The nanobody covers a surface formed by an edge strand at the N-terminus of its target, the helix beside that strand and nearby loops. Aliphatic side chains lie between strand and helix, bordered by glutamates on one side and lysines on the other. The target is a secondary thiamine-phosphate synthase enzyme from Euryarchaeota, possibly a single domain of it. All structures and binding effects described here come from computation, and none has been measured.

Target sequence: MEIEIKTNKRVELIDMTDKAQKIVDIDSGVLIAFCTHTTAGVYINENESGLREDVLTVLDQLVPQQSYRHNRIDNNADSHLKAILVGNSAVIPVENGRLQLGTWQRLFFCEFDGPRQRTLCFKVIPC

Starting nanobody: QVQLQESGGGLVQAGGSLRLSCAASGNLSSFYLTGWYRQAPGKERELVAGIDNDGYTYYADSVKGRFTISRDNAKNTVYLQMNSLKPEDTAVYYCAVIEDDPDSPGRKKYYWGQGTQVTVSS

Predicted starting complex, target first:
């Protein structure tokens, strides 16, 4: 199952938790979220505005603007590196038809090279 | 209660296109998920494409890039544009709306259309 996402900014964090819950059609098992884009990623953490800003600030510190070799092809090496640091997948247990997230856990889709039409892929595995 | 009326099914050759329509008696944008399911003979009914109350679109992997779901809120109608059709797309296609069941938290309540046959000949 795939969810299409239209991003509107170069850098954008989108809470996809409720969208992921909509595709869960099993009572018990696992949901896998997988980002198929090299300039976007996923993570699970708190949806608090200060924390979201801190995530972006720390990523900017870890991936400073400079003359990266990939910029010879596309001017987006920073976007690729941030996507690598964040990661491209999340795994969430399912019980009673619900994602077994902690109270403060949300699934984020991270855009680093928008605006774009993006896809977030999901696999739902009964077990 | 929601009533759903499907149209646009039929016989088409492989590589062809069809457009399915589903008219609803209620406001489609208020539902948790509105979409199209299909059931081939001897198989379980599967979600093919959906559109949620926020306008996000959902697709089965088998139809990615070939099928497009859209909604016209003014007409309370959801559409499925099916391009590059294959014999394996042959099924009865059902329009569905889905809401949270207010009487059973964590459960979904489904409203189904009658189904429309899509047959893709090789």

Numbering runs sequentially along each chain and follows no antibody scheme. In the starting model, the binder's CDR2 runs alongside target Glu2 to Glu4 and reaches across to the helix at Lys19 and Lys22. Binder framework residues Leu47, Asp61 and Lys64 meet the target's N-terminal end. Each step alters the best design so far and is compared with it, and edits always name binder residues.

The first step is Lys108→Ala, in CDR3, where the lysine donates hydrogen bonds to the backbone of target Lys22 and Val24. The edit is predicted to be very harmful, and the complex can no longer be modelled with confidence. An amine suits the exposed carbonyls at the end of a helix, and alanine probably leaves this anchor unfilled. The starting design stands.

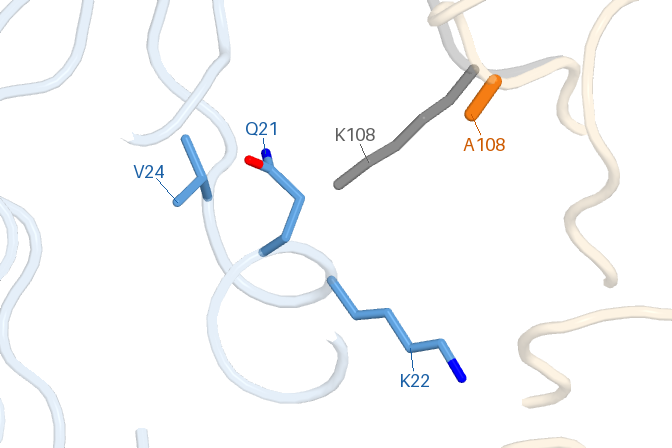
Lys108→Ala in the earlier design's pose near target Gln21, Lys22 and Val24, with the old side chain gray, the new one orange and target residues blue. Dashes in these pictures mark polar contacts in a single prediction; the description keeps to bonds found in a majority of the models.

Asp54→Gly/Thr57→Ile alters CDR2. Asp54 forms a salt bridge with target Lys19, while Thr57 pairs backbone to backbone with target Glu4 and also hydrogen-bonds to it. The variant underperforms badly in silico and is dropped. No dependable pose emerges, so the loss could reflect the missing charge, a greasy side chain beside a glutamate, or both.

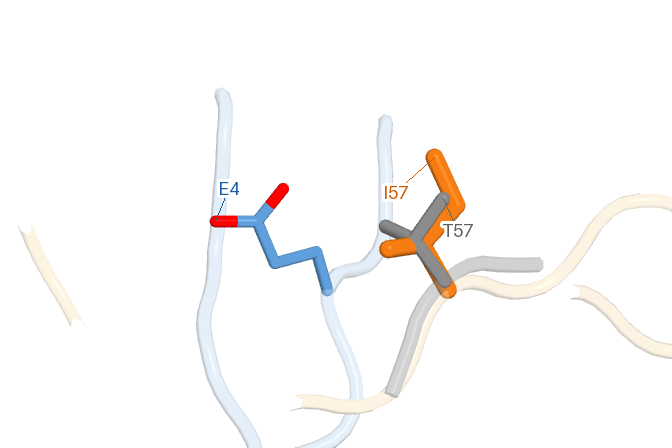
Thr57→Ile beside target Glu4, overlaid on the earlier design's pose.

In Tyr59→His/Lys108→Glu, the tyrosine being replaced pairs its backbone with target Glu2 and rests against Glu4, and the lysine is the one at the helix end. The result is far inferior by the score and is discarded. The binder's placement becomes uncertain. Glutamate cannot donate hydrogen bonds to carbonyls, which fits the alanine result, although the histidine may contribute.

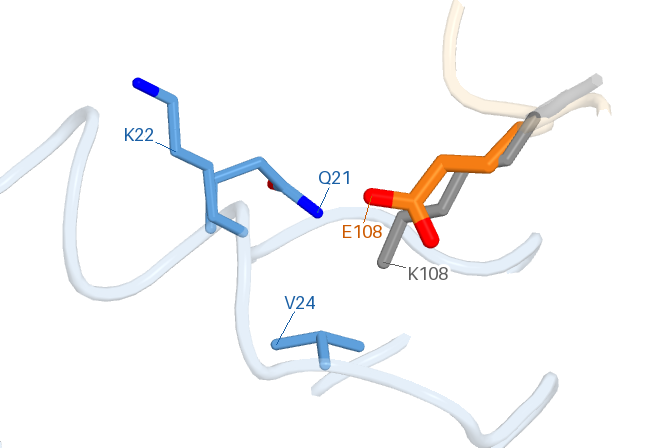
Lys108→Glu in the earlier design's pose, with target Gln21, Lys22 and Val24.

Asp54→Thr/Tyr59→Trp again replaces the aspartate facing target Lys19 and the tyrosine lying along Glu2 and Glu4. The modelled interface deteriorates sharply, with no reliable pose, and the starting design remains. Both variants lacking Asp54 have fared this way, suggesting that its charge matters, but each carries another edit.

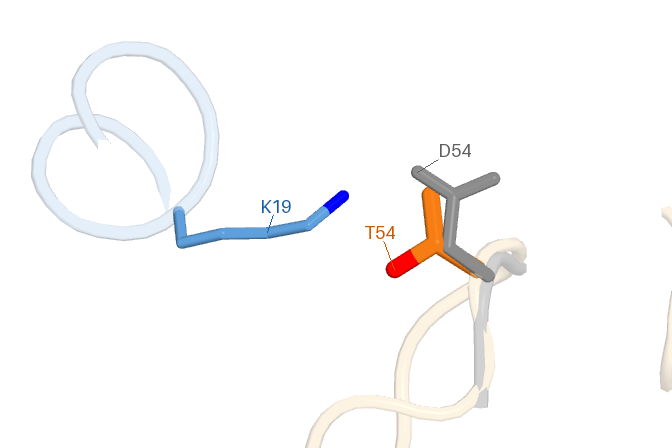
Asp54→Thr next to target Lys19, overlaid on the earlier design's pose.

Thr57→Lys changes only the residue hydrogen-bonded to target Glu4. It is predicted to be helpful and gives a new best design so far. Lys57 keeps the backbone pairing and gives up the threonine's additional hydrogen bond. No salt bridge appears, so the contacts do not explain the gain, though a positive charge may suit this acidic strand.

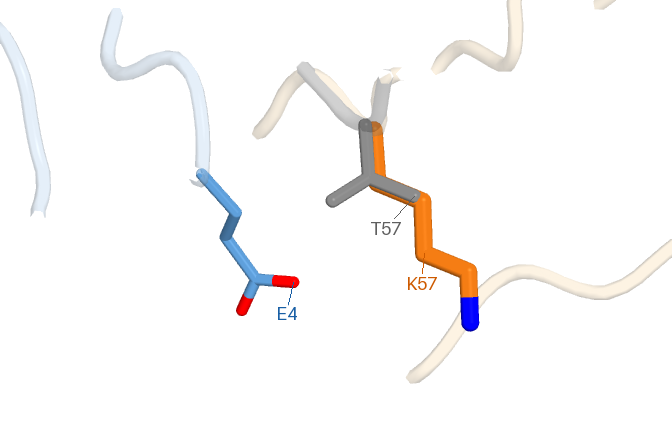
Thr57→Lys and target Glu4.

Tyr32→Glu/Tyr59→Trp/Gly106→Gln spans all three CDRs. Tyr32 leans on target Lys22, Tyr59 lies along the edge strand, and Gly106 grazes the target loop from Asn96 to Arg98. This combination underperforms in silico and is not kept. Glu32 still touches Lys22, without a salt bridge, Trp59 preserves the tyrosine's contacts, and Gln106 stays peripheral. Nothing in the contacts accounts for the decline.

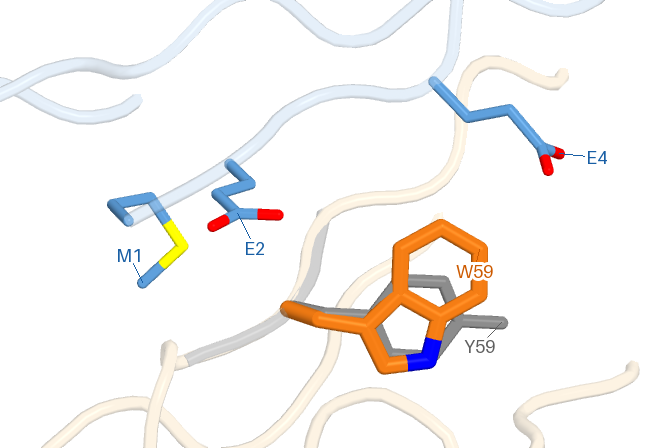
Tyr59→Trp with target Met1, Glu2 and Glu4.

Asn53→Glu/Gly106→Asn replaces a CDR2 asparagine that hydrogen-bonds to target Lys22, along with the same peripheral glycine. The modelled interface improves, and both edits are carried forward. Glu53 makes a salt bridge with Lys22, while Asn106 only brushes target Asp25, Ile26 and Gly97. Binder Lys57 now rests against Glu4, and binder Arg107 comes close to the like-charged target Arg98. The new ion pair is a plausible source of the gain, but this step cannot separate the edits.

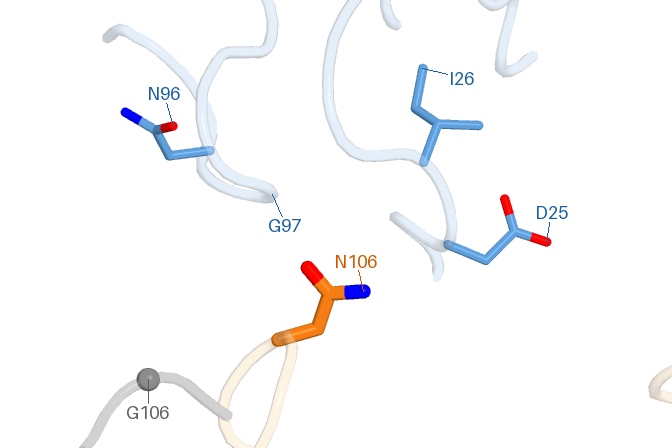
Gly106→Asn near target Asp25, Ile26, Asn96 and Gly97, with the old binder laid onto the new pose.

Arg107→Leu replaces the CDR3 arginine that lies against target Arg98, positive charge beside positive charge. The variant is inferior by the score, so arginine stays. Leu107 finds no lasting partner, and binder Lys108 loses its hydrogen bond to the Lys22 backbone. Any relief from repulsion seems outweighed by a disturbance of the neighbouring anchor.

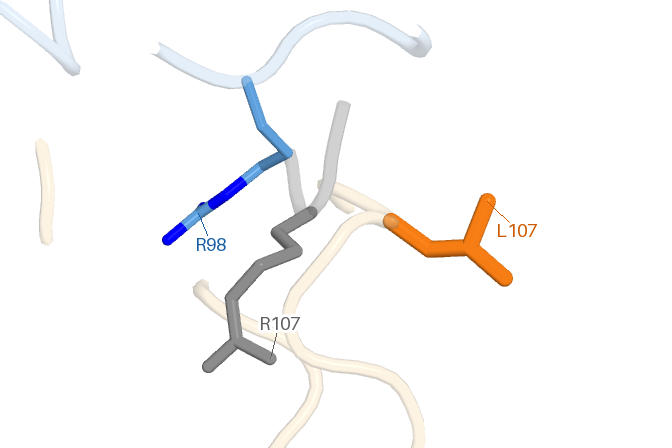
Arg107→Leu and target Arg98.

Glu53→Ala trims the side chain that forms a salt bridge with target Lys22. The edit is predicted to be harmful and is left behind. Ala53 makes no persistent contact. A backbone hydrogen bond between binder Tyr32 and Lys22 also disappears, as does the contact of binder Lys57 with Glu4. This single edit supports a real role for the glutamate in the model, probably through its charge.

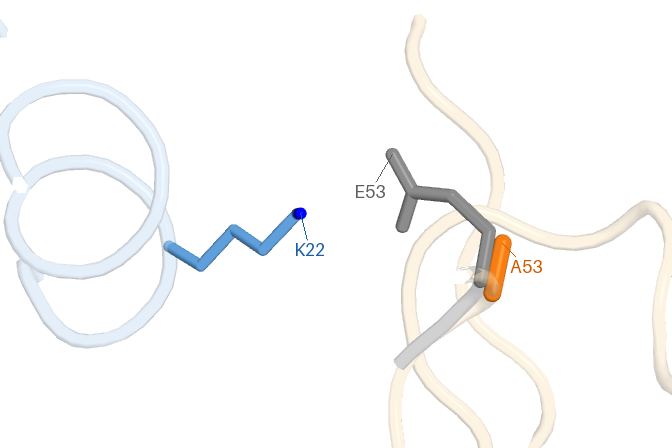
Glu53→Ala and target Lys22.

Asp52→Gln/Lys57→Tyr/Arg107→Asp changes several charges at once. Asp52 bridges target Lys19 and Lys22, Lys57 pairs with Glu4, and Arg107 adjoins Arg98. The modelled interface deteriorates severely, and the variant is set aside. With no trustworthy pose, the cause is open. Neutralising an acid between the helix lysines is one candidate, and undoing the favourable Lys57 edit is another.

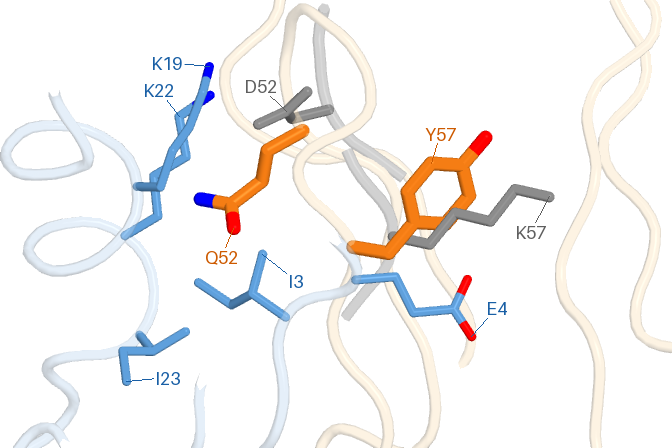
Asp52→Gln and Lys57→Tyr in the earlier design's pose, with target Ile3, Glu4, Lys19, Lys22 and Ile23.

In Tyr32→Ser/Ile98→Val/Arg107→His, the CDR1 tyrosine touches target Lys22 and hydrogen-bonds to it through the backbone. The binder's Ile98, in CDR3, has no regular target contact, and Arg107 sits against target Arg98. The variant outperforms the best design so far in silico and takes its place. Ser32 keeps the backbone bond and adds a further hydrogen bond to Lys22, Val98 stays out of contact, and His107 only skims Arg98. Binder Asp52 loses its salt bridge with Lys22 and its close fit against Lys19. The new hydrogen bond and the reduced repulsion could each help, but neither is tested alone.

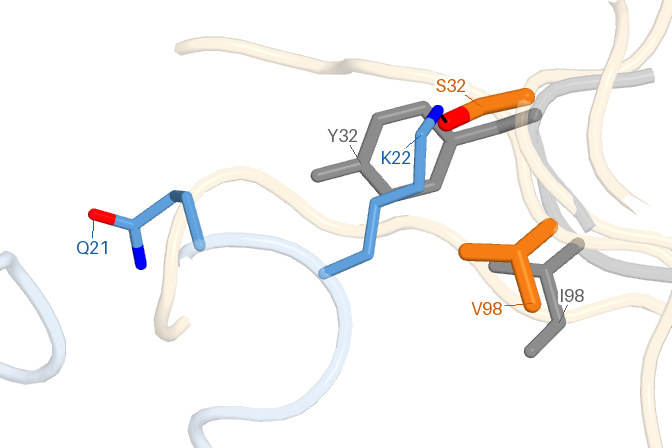
Tyr32→Ser and Ile98→Val, with target Gln21 and Lys22.

Tyr58→Arg/Asn106→Thr replaces a CDR2 ring seated among target Ile3, Lys19, Lys22 and Ile23, and an asparagine in light contact with Ile26 and Gly97. The pair is predicted to be strongly harmful and is not adopted. Arg58 keeps Ile3 and Ile23 and reaches Met1, but leaves both lysines, while Thr106 just reaches Asn96. Binder Ser32 and Asp52 also lose their hold on Lys22. A cation probably fits poorly in a hydrophobic groove rimmed by lysines, though the threonine's share is unknown.

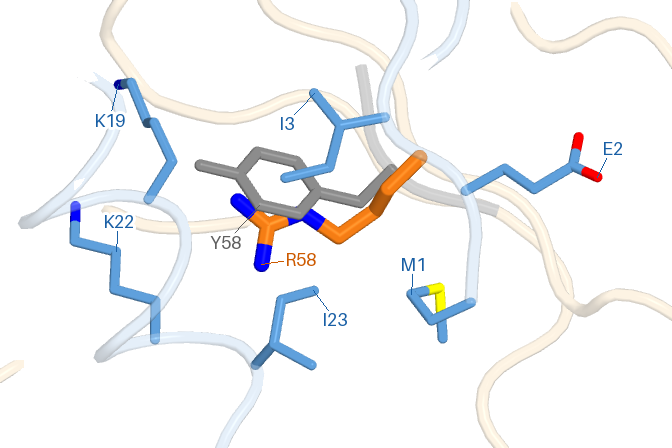
Tyr58→Arg among target Met1, Glu2, Ile3, Lys19, Lys22 and Ile23.

Lys108→Thr revisits the lysine that bonds to the backbone of target Lys22 and Val24 and now also lies against Lys22. The edit underperforms in silico, so lysine is retained. Thr108 forms no stable contact. As with alanine and glutamate, the likely shortfall is the lack of a long hydrogen-bond donor that reaches the helix end.

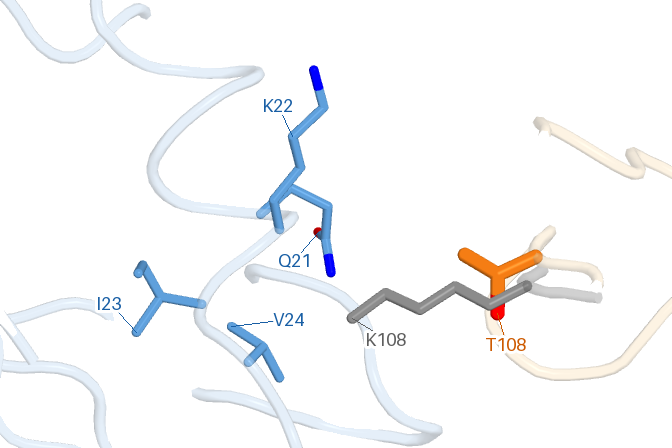
Lys108→Thr with target Gln21, Lys22, Ile23 and Val24.

Tyr59→Lys replaces the ring resting on target Glu4, at the position whose backbone pairs with Glu2. The change is predicted to be harmless but brings no clear gain, and Tyr59 stays. Lys59 keeps the backbone bond and trades the ring contact for a salt bridge with Glu4. The backbone pairing may matter more here than the side chain, since the histidine and tryptophan variants that scored poorly all carried other edits.

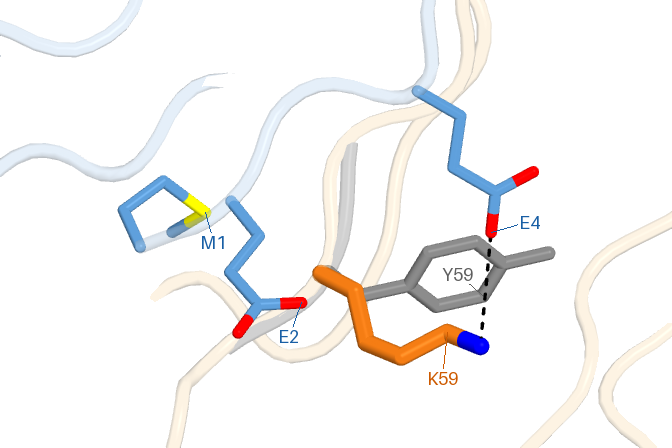
Tyr59→Lys with target Met1, Glu2 and Glu4.

Tyr56→Glu/Tyr58→Phe alters both CDR2 rings in the groove. Tyr56 covers target Ile3, Ile5, Met16 and Lys19, and Tyr58 contacts Ile3, Lys19, Lys22 and Ile23. The variant is markedly inferior by the score and is dropped. Glu56 touches only Lys19, and Phe58 exchanges Lys22 for Met1. Binder Asn106 settles against Gly97, but Ser32 loses a hydrogen bond to Lys22 and Lys108 no longer lies against that residue. Uncovering the hydrophobic patch is the likeliest cost, although the missing hydroxyl at position 58 may add to it.

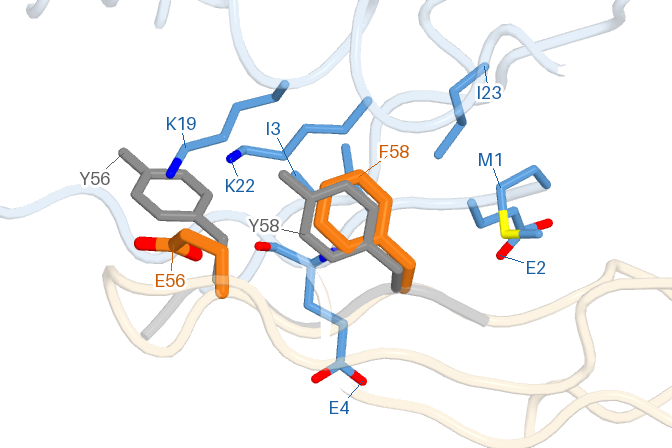
Tyr56→Glu and Tyr58→Phe with target Met1 to Glu4, Lys19, Lys22 and Ile23.

The best design overall carries Tyr32→Ser/Asn53→Glu/Thr57→Lys/Ile98→Val/Gly106→Asn/Arg107→His. It far outperforms the starting nanobody in silico, and its interface is modelled with confidence.

Final nanobody: QVQLQESGGGLVQAGGSLRLSCAASGNLSSFSLTGWYRQAPGKERELVAGIDEDGYKYYADSVKGRFTISRDNAKNTVYLQMNSLKPEDTAVYYCAVVEDDPDSPNHKKYYWGQGTQVTVSS

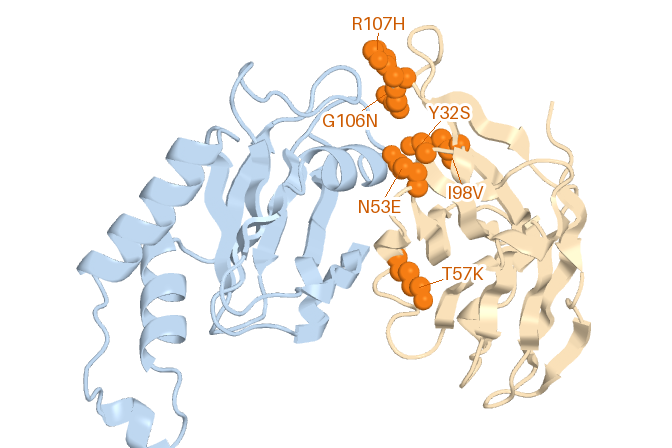
The final complex, with the target pale blue, the binder pale orange and side chains that differ from the start as orange spheres.

For this target, the predictions favor a CDR2 whose backbone pairs with the edge strand at target Glu2 and Glu4. Lysine is preferred to threonine at binder position 57, and tyrosine or lysine serves at 59. Binder Tyr56 and Tyr58 cover the groove formed by target Ile3, Ile5, Met16 and Ile23, while acids at binder positions 52, 53 and 54 meet target Lys19 and Lys22. Binder Lys108 supplies a long donor for the backbone at the helix end, and Ser32 offers a small polar partner for target Lys22. The framework contacts persist but are untested.

The predictions argue most directly against shortening Lys108, trimming Glu53 to alanine and placing leucine at 107, where histidine appears in the best design. On the weaker evidence of combined edits, they also disfavor neutralising Asp52 or Asp54 and putting charged side chains in place of the groove tyrosines.